Predicted effects of paired mutations in a 65-residue minibinder against hydroxyisourate hydrolase

The target was hydroxyisourate hydrolase from Pseudonocardia, in a sequence that may be one domain of the protein.

Target sequence: MPLTVEVVDLTHGRPASDVRVGLECSDGSVWTAVAAATTDESGRIDDWGGADGHDRDLRLVIDARRYFAAQGLLSSQADITIAVGPTSPWLVRHVPVLLAPFGYSTYTGLSS

Starting binder sequence: SREERREKIEFARKASRVAKTPKEMMQMARDFDKEVVRKFHPGQNVTVITVYEIGGKRYVIIINV

The structures and the outcomes described here were all computed; every change in binding is a prediction, and none was measured.

The predicted affinity of the Ile49Thr and Glu53Asp variant, set against the starting design, came out about even. Both residues lay on the binder's first strand, where their backbones paired with the target's Thr106 and Phe102 respectively. Both pairings survived. Asp53 also formed a hydrogen bond to the target's Ser76, and the binder's Tyr52 gained contact with Gly103. Since threonine and aspartate left the strand pairing intact, little may have changed in the balance of contacts. The starting design remained the working design.

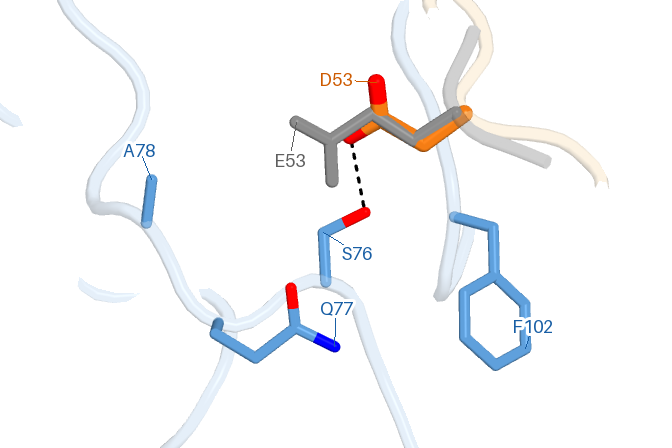
Close-up of Glu53Asp, with the old side chain in gray, the new one in orange and the target's Ser76, Gln77, Ala78 and Phe102 in blue. In every panel, a dashed line is a polar contact in that particular model; the description keeps to bonds found in a majority of the models.

The Phe32Val and Ile49Thr variant was predicted to show stronger binding than the working design, by a plain margin. Residue 32 sat on the binder's second helix, where phenylalanine had packed against the target's Leu98 and Tyr107. Valine, smaller but still hydrophobic, touched the same two residues. Thr49 kept the backbone pairing with Thr106. The shorter side chain at position 32 may have fitted this surface with less crowding, although the contacts themselves did not show why the variant gained, and the two mutations were not separated. Both were carried forward in the new working design.

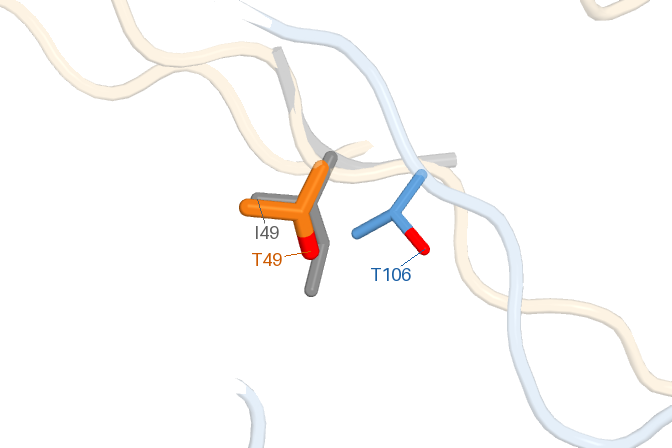
Close-up of Ile49Thr beside the target's Thr106.

Arg13His and Glu53Ser in the binder were predicted to weaken binding to the target by a large margin. In the working design, Arg13 on the first helix packed against the target's Gly13. Glu53 on the first strand hydrogen-bonded to Ser76, packed against Ser76 and Phe102, and paired through its backbone with Phe102. The model of the variant was too uncertain for its new contacts to be read. One possible reason is the loss of charge, since serine is neutral and histidine is at most partly charged near neutral pH. The working design was kept.

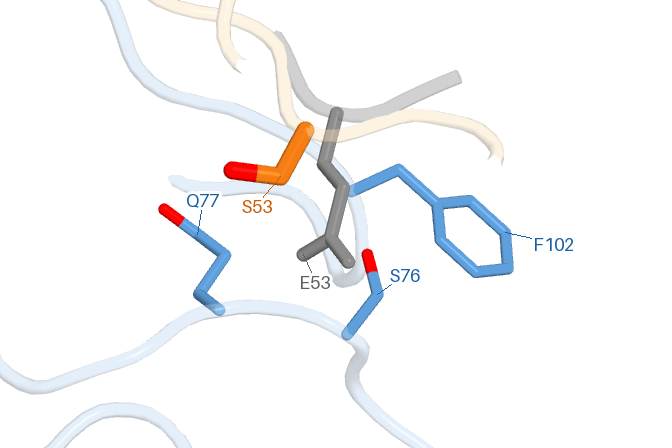
Close-up of Glu53Ser with the target's Ser76, Gln77 and Phe102.

With Lys8Phe and Val51Trp installed, the binder was predicted to prove far inferior to the working design. Lys8, on the first helix, had formed a salt bridge with the target's Glu6. Val51, on the first strand, had packed against Tyr104 while its backbone paired with the same residue. No reliable arrangement of the variant emerged, so the fate of these contacts is unknown. Phenylalanine cannot replace a positive charge facing Glu6, and tryptophan is much larger than valine; either change may have contributed. Neither mutation was retained.

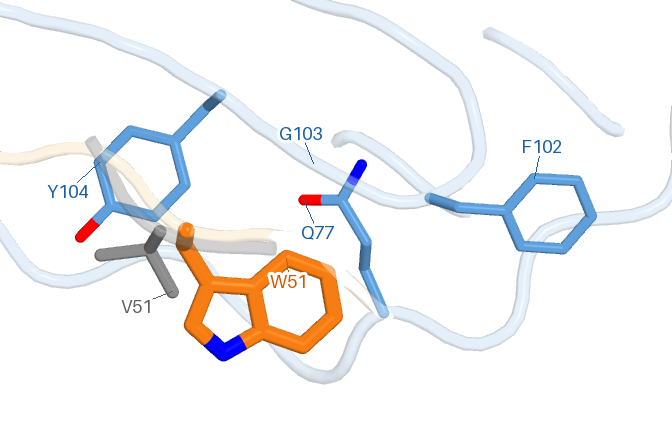
Close-up of Val51Trp with the target's Gln77, Phe102, Gly103 and Tyr104.

Judged against the working design, the Ala12Tyr and Thr50Trp variant's predicted hold on the target was much looser. Ala12 had faced the target's Leu10 and Gly13 from the first helix, while Thr50 on the first strand had hydrogen-bonded to Ser105 and packed against it. The variant's placement was not predicted with confidence. Both mutations put a large aromatic ring where a small side chain had been in contact with the target, so crowding is a plausible explanation. The working design stood unchanged.

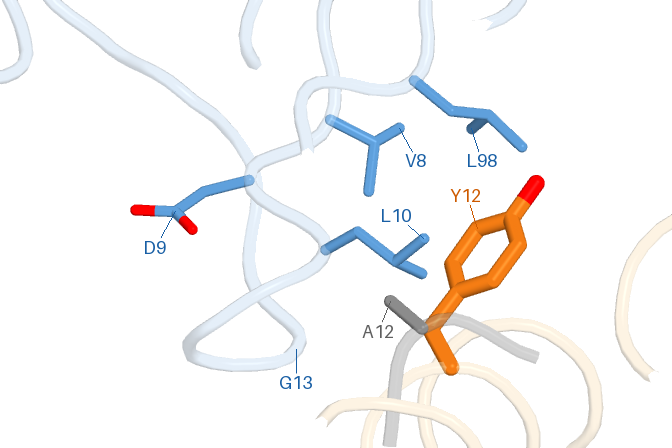
Close-up of Ala12Tyr with the target's Val8, Asp9, Leu10, Gly13 and Leu98.

The Ile9Val and Tyr52Lys mutations were predicted to compromise affinity for the target, plainly but not drastically. On the first helix, Ile9 had packed against the target's Val8, Arg14 and Pro15; Val9 contacted Val8, Leu10 and Gly13 instead. On the first strand, Tyr52 had packed against Phe102 and Gly103, whereas Lys52 made only slight contact with them. The binder shifted on the target, and Lys8 lost its salt bridge with Glu6 even as Arg13 gained a hydrogen bond to the backbone of Leu10. The loss of an aromatic ring beside Phe102 may have mattered, but the effects of the two mutations cannot be divided. The working design was retained.

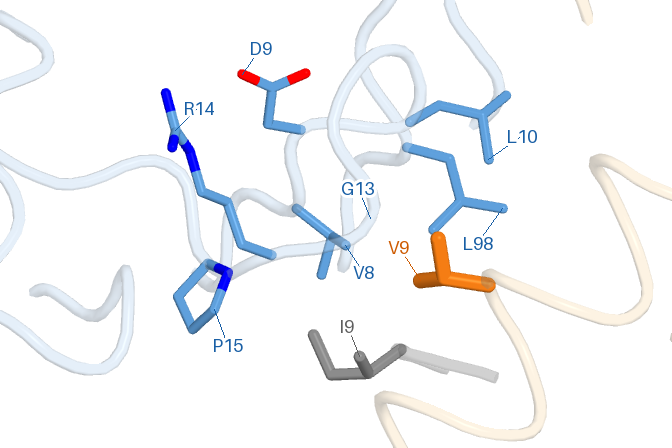
Close-up of Ile9Val with the target's Val8, Asp9, Leu10, Gly13, Arg14, Pro15 and Leu98.

The predicted affinity of the Phe11Ser and His41Tyr variant, set against the working design, came out far behind. Phe11, on the first helix, had packed against the target's Leu10 and Leu98. His41, in the loop before the first strand, had packed against Leu110. The variant's binding arrangement could not be modelled with confidence. Serine is small and polar, and so a poor substitute for phenylalanine between two leucines, which may account for part of the loss. The share due to His41Tyr is unknown, and the working design remained as it was.

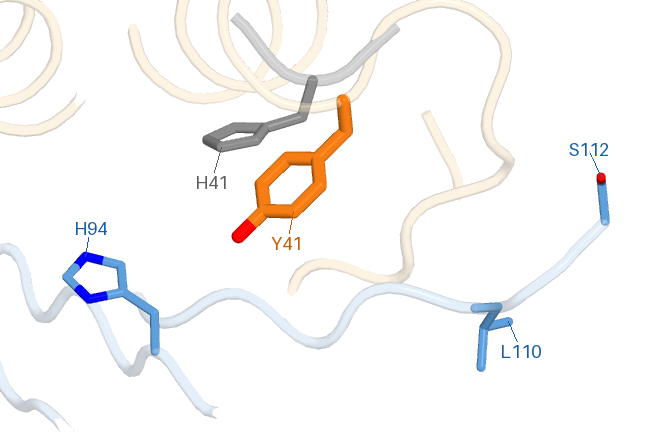
Close-up of His41Tyr with the target's His94, Leu110 and Ser112.

The Lys8Leu and Val48Leu variant was predicted to show much weaker binding than the working design. Lys8 had held its salt bridge with the target's Glu6, and Val48 on the first strand had made slight contact with Ser105, Thr106 and Tyr107. The new interface was not resolved reliably. Leucine carries no charge to offer Glu6, which may have contributed, as it may have for phenylalanine at the same position. The added bulk at position 48 could not be judged separately. Both mutations were set aside.

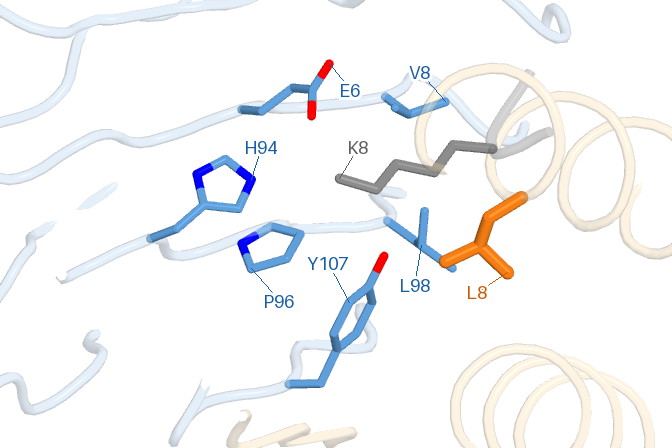
Close-up of Lys8Leu, with the variant laid onto the earlier design's pose and the target's Glu6, Val8, His94, Pro96, Leu98 and Tyr107 shown.

Ser16Met and His41Val in the binder were predicted to weaken binding to the target severely. Ser16, near the end of the first helix, had only grazed the target's Leu10, while His41 had packed against Leu110. Neither new side chain could be placed with confidence. Methionine is far larger than serine and may have been difficult to accommodate, but the earlier contacts were too modest to explain so large a loss. The working design was not altered.

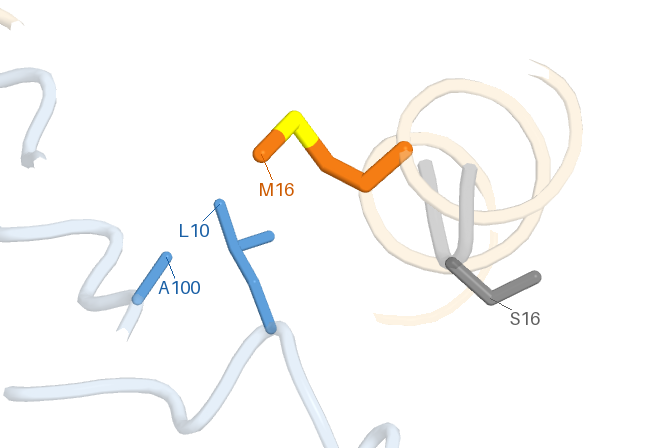
Close-up of Ser16Met, with the variant laid onto the earlier design's pose and the target's Leu10 and Ala100 shown.

With Arg5Ser and Asn64Pro installed, the binder was predicted to prove far superior to the working design. Arg5, on the first helix, had lain close to the target's Arg44, placing two positive charges near each other. Ser5 instead formed hydrogen bonds to Glu6 and Arg44. Residue 64, on the second strand, had no lasting contact with the target before or after the mutation. Met25 and Met26 on the second helix gained packing against Phe102, while Glu53 lost its hydrogen bond to Ser76. Relief of the charge repulsion may have helped, though the contribution of Asn64Pro was not isolated. Both mutations joined Phe32Val and Ile49Thr in the new working design.

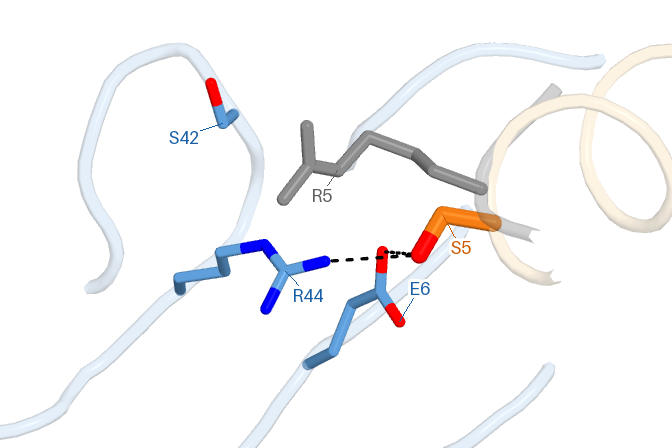
Close-up of Arg5Ser with the target's Glu6, Ser42 and Arg44.

Judged against the new working design, the Val37Lys and Thr50Ala variant's predicted hold on the target was much looser. Val37, on the second helix, had packed against the target's Tyr107; Lys37 made no lasting contact. Ala50 still packed against Ser105 but lost threonine's hydrogen bond to it. Met25 lost its packing against Leu10 and Phe102, and Met26 its packing against Phe102. New hydrogen bonds from Arg13 to the backbone of Gly13 and from Glu53 to Ser76 did not offset the decline. The exchange of a hydrophobic side chain for a charged one beside Tyr107 is a likely contributor, alongside the polar contact lost at position 50. The working design was kept.

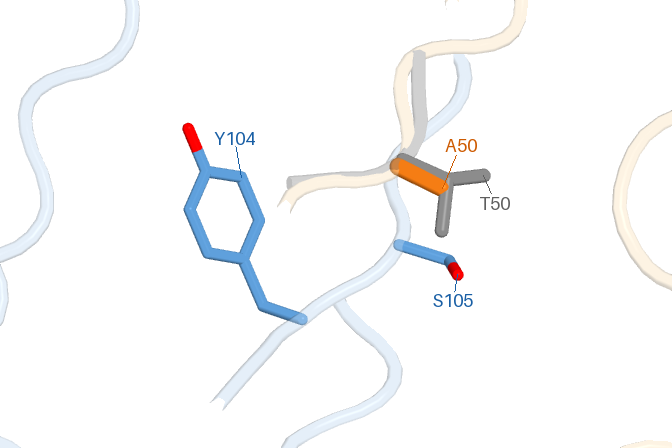
Close-up of Thr50Ala with the target's Tyr104 and Ser105.

The Lys34Glu and Glu53Asp mutations were predicted to spare affinity for the target, leaving it about level with the working design. Residue 34, on the second helix, had no steady contact with the target as either lysine or glutamate. Asp53 preserved the backbone pairing with Phe102, and its backbone also hydrogen-bonded to Ser76. The similar outcome is consistent with a charge reversal away from the main contacts and the retention of an acidic residue at position 53. The working design was not replaced.

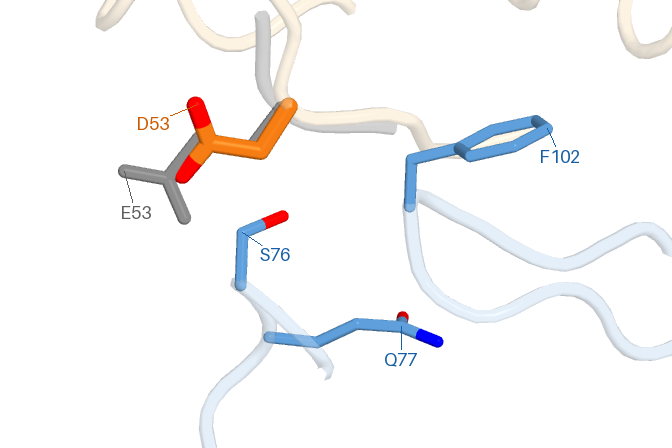
Close-up of Glu53Asp with the target's Ser76, Gln77 and Phe102.

The predicted affinity of the Arg13Lys and Gln44Glu variant, set against the working design, came out about even. Lys13 packed against the target's Gly13 as arginine had. Gln44, in the loop before the first strand, had used its side chain to hydrogen-bond to the backbone of Ser111; Glu44 only brushed Leu110 and Ser111. Lysine retained the positive charge at position 13, which may help to explain its tolerance, and the lost hydrogen bond at position 44 had no clear net cost in this pair. The working design continued unchanged.

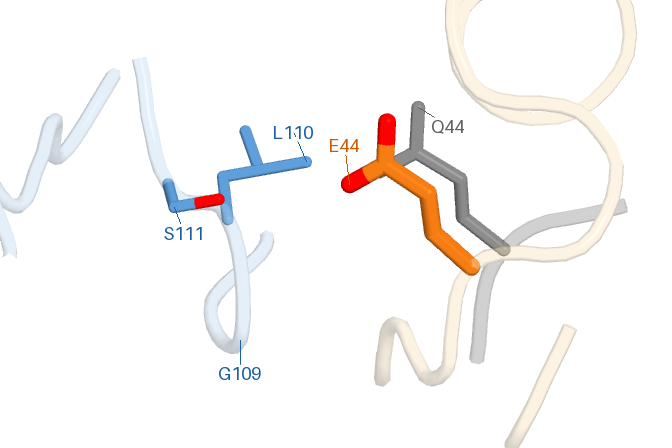
Close-up of Gln44Glu with the target's Gly109, Leu110 and Ser111.

The Met25Leu and His41Ile variant was predicted to show much weaker binding than the working design. Met25 had packed against the target's Leu10 and Phe102 from the second helix, and His41 had packed against Leu110. The model gave no dependable account of either replacement. Leucine and isoleucine are both hydrophobic, so a simple loss of greasy character does not explain the result, and the earlier contacts offer no clearer reason. Neither mutation was carried forward.

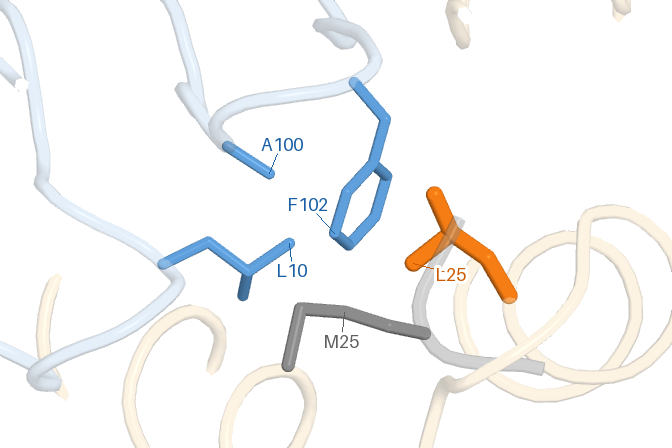
Close-up of Met25Leu, with the variant laid onto the earlier design's pose and the target's Leu10, Ala100 and Phe102 shown.

Asp33Thr and Val37Phe in the binder were predicted to weaken binding to the target by a large margin. Asp33, on the second helix, had hydrogen-bonded to Ser105 and to the backbone of Thr106 while packing against Tyr107. Thr33 kept the contacts with Ser105 and Tyr107 but lost the bond to Thr106. Phe37 packed against both Tyr107 and Leu110, yet Val36 lost its contact with Tyr107. The missing polar contact at position 33 may have contributed; the wider packing of Phe37 evidently did not compensate. The working design remained in place.

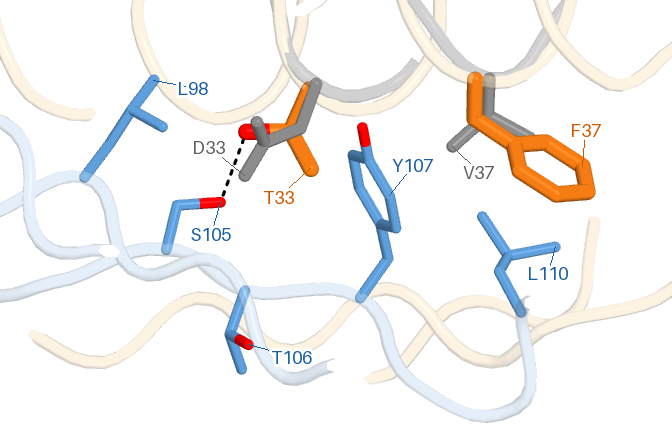
Close-up of Asp33Thr and Val37Phe with the target's Leu98, Ser105, Thr106, Tyr107 and Leu110.

With Ser16Gly and Gln44Glu installed, the binder was predicted to prove inferior to the working design, by a plain margin. Ser16 had made slight contacts with the target's Leu10, Thr11, His12 and Gly13, all of which disappeared with glycine. Glu44 lost the hydrogen bond to the backbone of Ser111 and only skimmed Leu110 and Ser111. Arg13 gained a hydrogen bond to the backbone of Gly13. Because Gln44Glu had been tolerated alongside Arg13Lys, suspicion falls on Ser16Gly, which removed a side chain from the interface, but neither mutation was tested alone. The working design was retained.

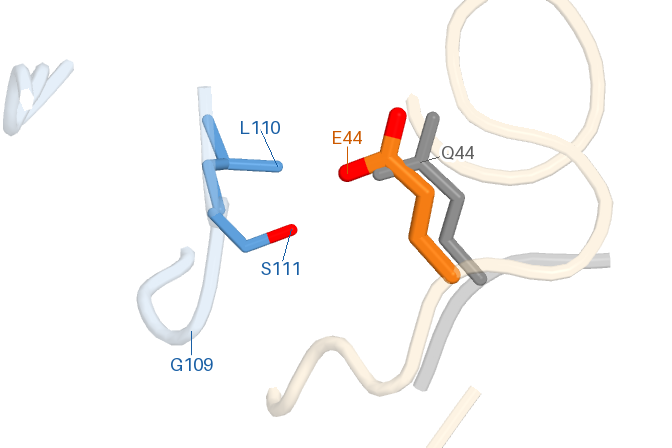
Close-up of Gln44Glu with the target's Gly109, Leu110 and Ser111.

Judged against the working design, the Ala29Leu and Val37Leu variant's predicted hold on the target was much looser. Ala29, on the second helix, had lightly touched Leu10, Leu98 and Ser105; Leu29 packed firmly against the two leucines. Leu37, however, lost valine's packing against Tyr107 and only grazed Leu110. Glu4, Val36 and Val46 also lost contacts with Tyr107, although Asp33 gained a hydrogen bond to it. The larger side chain at position 29 may have disturbed the neighboring fit, so that local packing was gained at the expense of contacts around Tyr107. Neither mutation was kept.

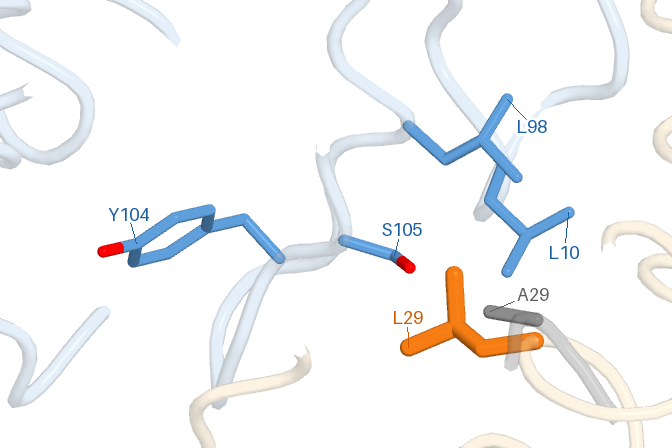
Close-up of Ala29Leu with the target's Leu10, Leu98, Tyr104 and Ser105.

The Met26Leu and Ala29Phe mutations were predicted to compromise affinity for the target severely. Met26, on the second helix, had packed against Leu10, Phe102, Gly103 and Tyr104, whereas Leu26 held no steady contact. Phe29 spread across those four residues and also reached Leu98, Ala100 and Ser105. Pro22 lost its packing against Phe102. The bulky ring at position 29 may have taken over space used by Met26, so more contact at one position did not mean a better predicted interface. The working design was unchanged.

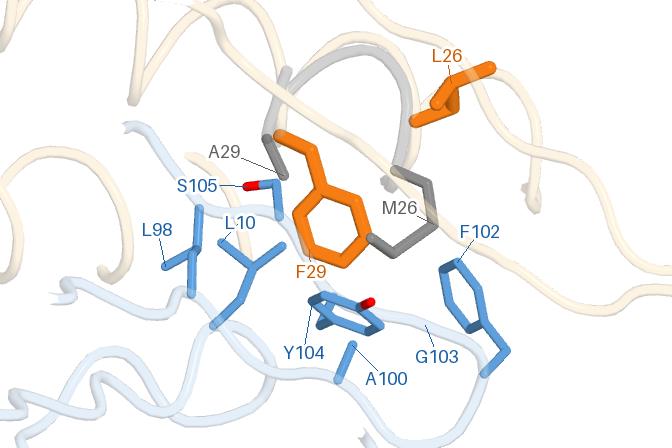
Close-up of Ala29Phe and Met26Leu with the target's Leu10, Leu98, Ala100, Phe102, Gly103, Tyr104 and Ser105.

The predicted affinity of the Ala15Leu and Asp33Tyr variant, set against the working design, came out far behind. Ala15, on the first helix, had made no steady contact, while Leu15 packed against the target's Leu10. Tyr33 held none of aspartate's contacts with Ser105, Thr106 and Tyr107, and Met25 lost its packing against Leu10 and Phe102. New hydrogen bonds from Lys8 to Tyr107 and from Glu53 to Ser76 did not compensate. Replacing a small acidic side chain with a large aromatic one is a plausible source of the loss, but Ala15Leu may have contributed too.

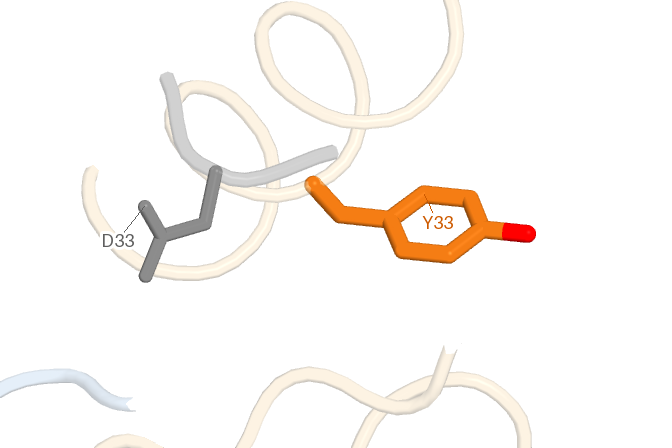
Close-up of Asp33Tyr, with the old binder laid onto the new pose and no target residue close enough to be drawn.

The best design overall was therefore the one that combined Phe32Val and Ile49Thr with Arg5Ser and Asn64Pro. It was predicted to bind far better than the starting design.

Final binder sequence: SREESREKIEFARKASRVAKTPKEMMQMARDVDKEVVRKFHPGQNVTVTTVYEIGGKRYVIIIPV

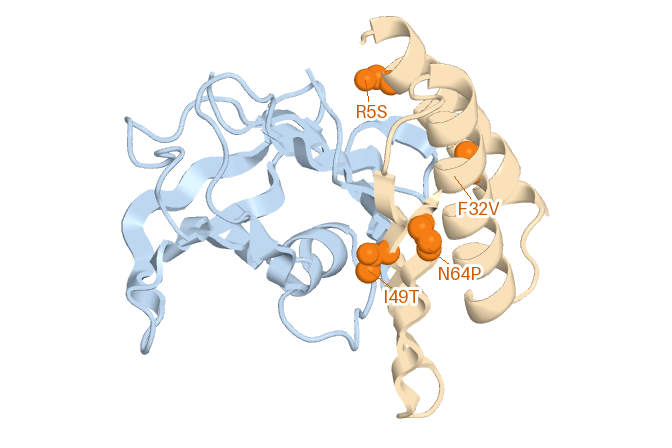
The whole final complex, with the target in pale blue, the binder in pale orange and the side chains that differ from the start shown as orange spheres.

Taken together, the predictions favored a binder that pairs its first strand with the target's strand from Phe102 to Thr108 and lays two helices against Leu10, Leu98, Phe102 and Tyr107. In the strand, the backbones of Thr47, Thr49, Val51 and Glu53 carried the pairing. Threonine was accepted at position 49, and either acidic residue at position 53. Thr50 appeared to suit Ser105 through its small size and hydrogen bond; variants with alanine or tryptophan there fared much worse, though each carried a second mutation.

On the second helix, the predictions favored Asp33 for its polar contacts with Ser105 and Thr106, and valine at positions 32 and 37 near Tyr107. Lysine, phenylalanine and leucine at position 37 all appeared in much weaker variants. Methionine at positions 25 and 26 suited the hydrophobic surface around Leu10 and Phe102, while Ala29 was best left small. On the first helix, the evidence favored a small residue at position 12, a hydrophobic one at 11, lysine at 8, and arginine or lysine at 13. Serine at position 5 avoided a like charge beside the target's Arg44. His41 was also best kept, since the tyrosine, valine and isoleucine variants all fell far behind, for reasons the contacts did not settle.

The changes to avoid were therefore large side chains at close-packed small positions, loss of the polar contacts to Ser105 and Thr106, and positive charge close to Arg44. Extra contact at one position was no guarantee of improvement when neighboring contacts were lost. Because the mutations were tested in pairs, these preferences remain provisional for individual positions.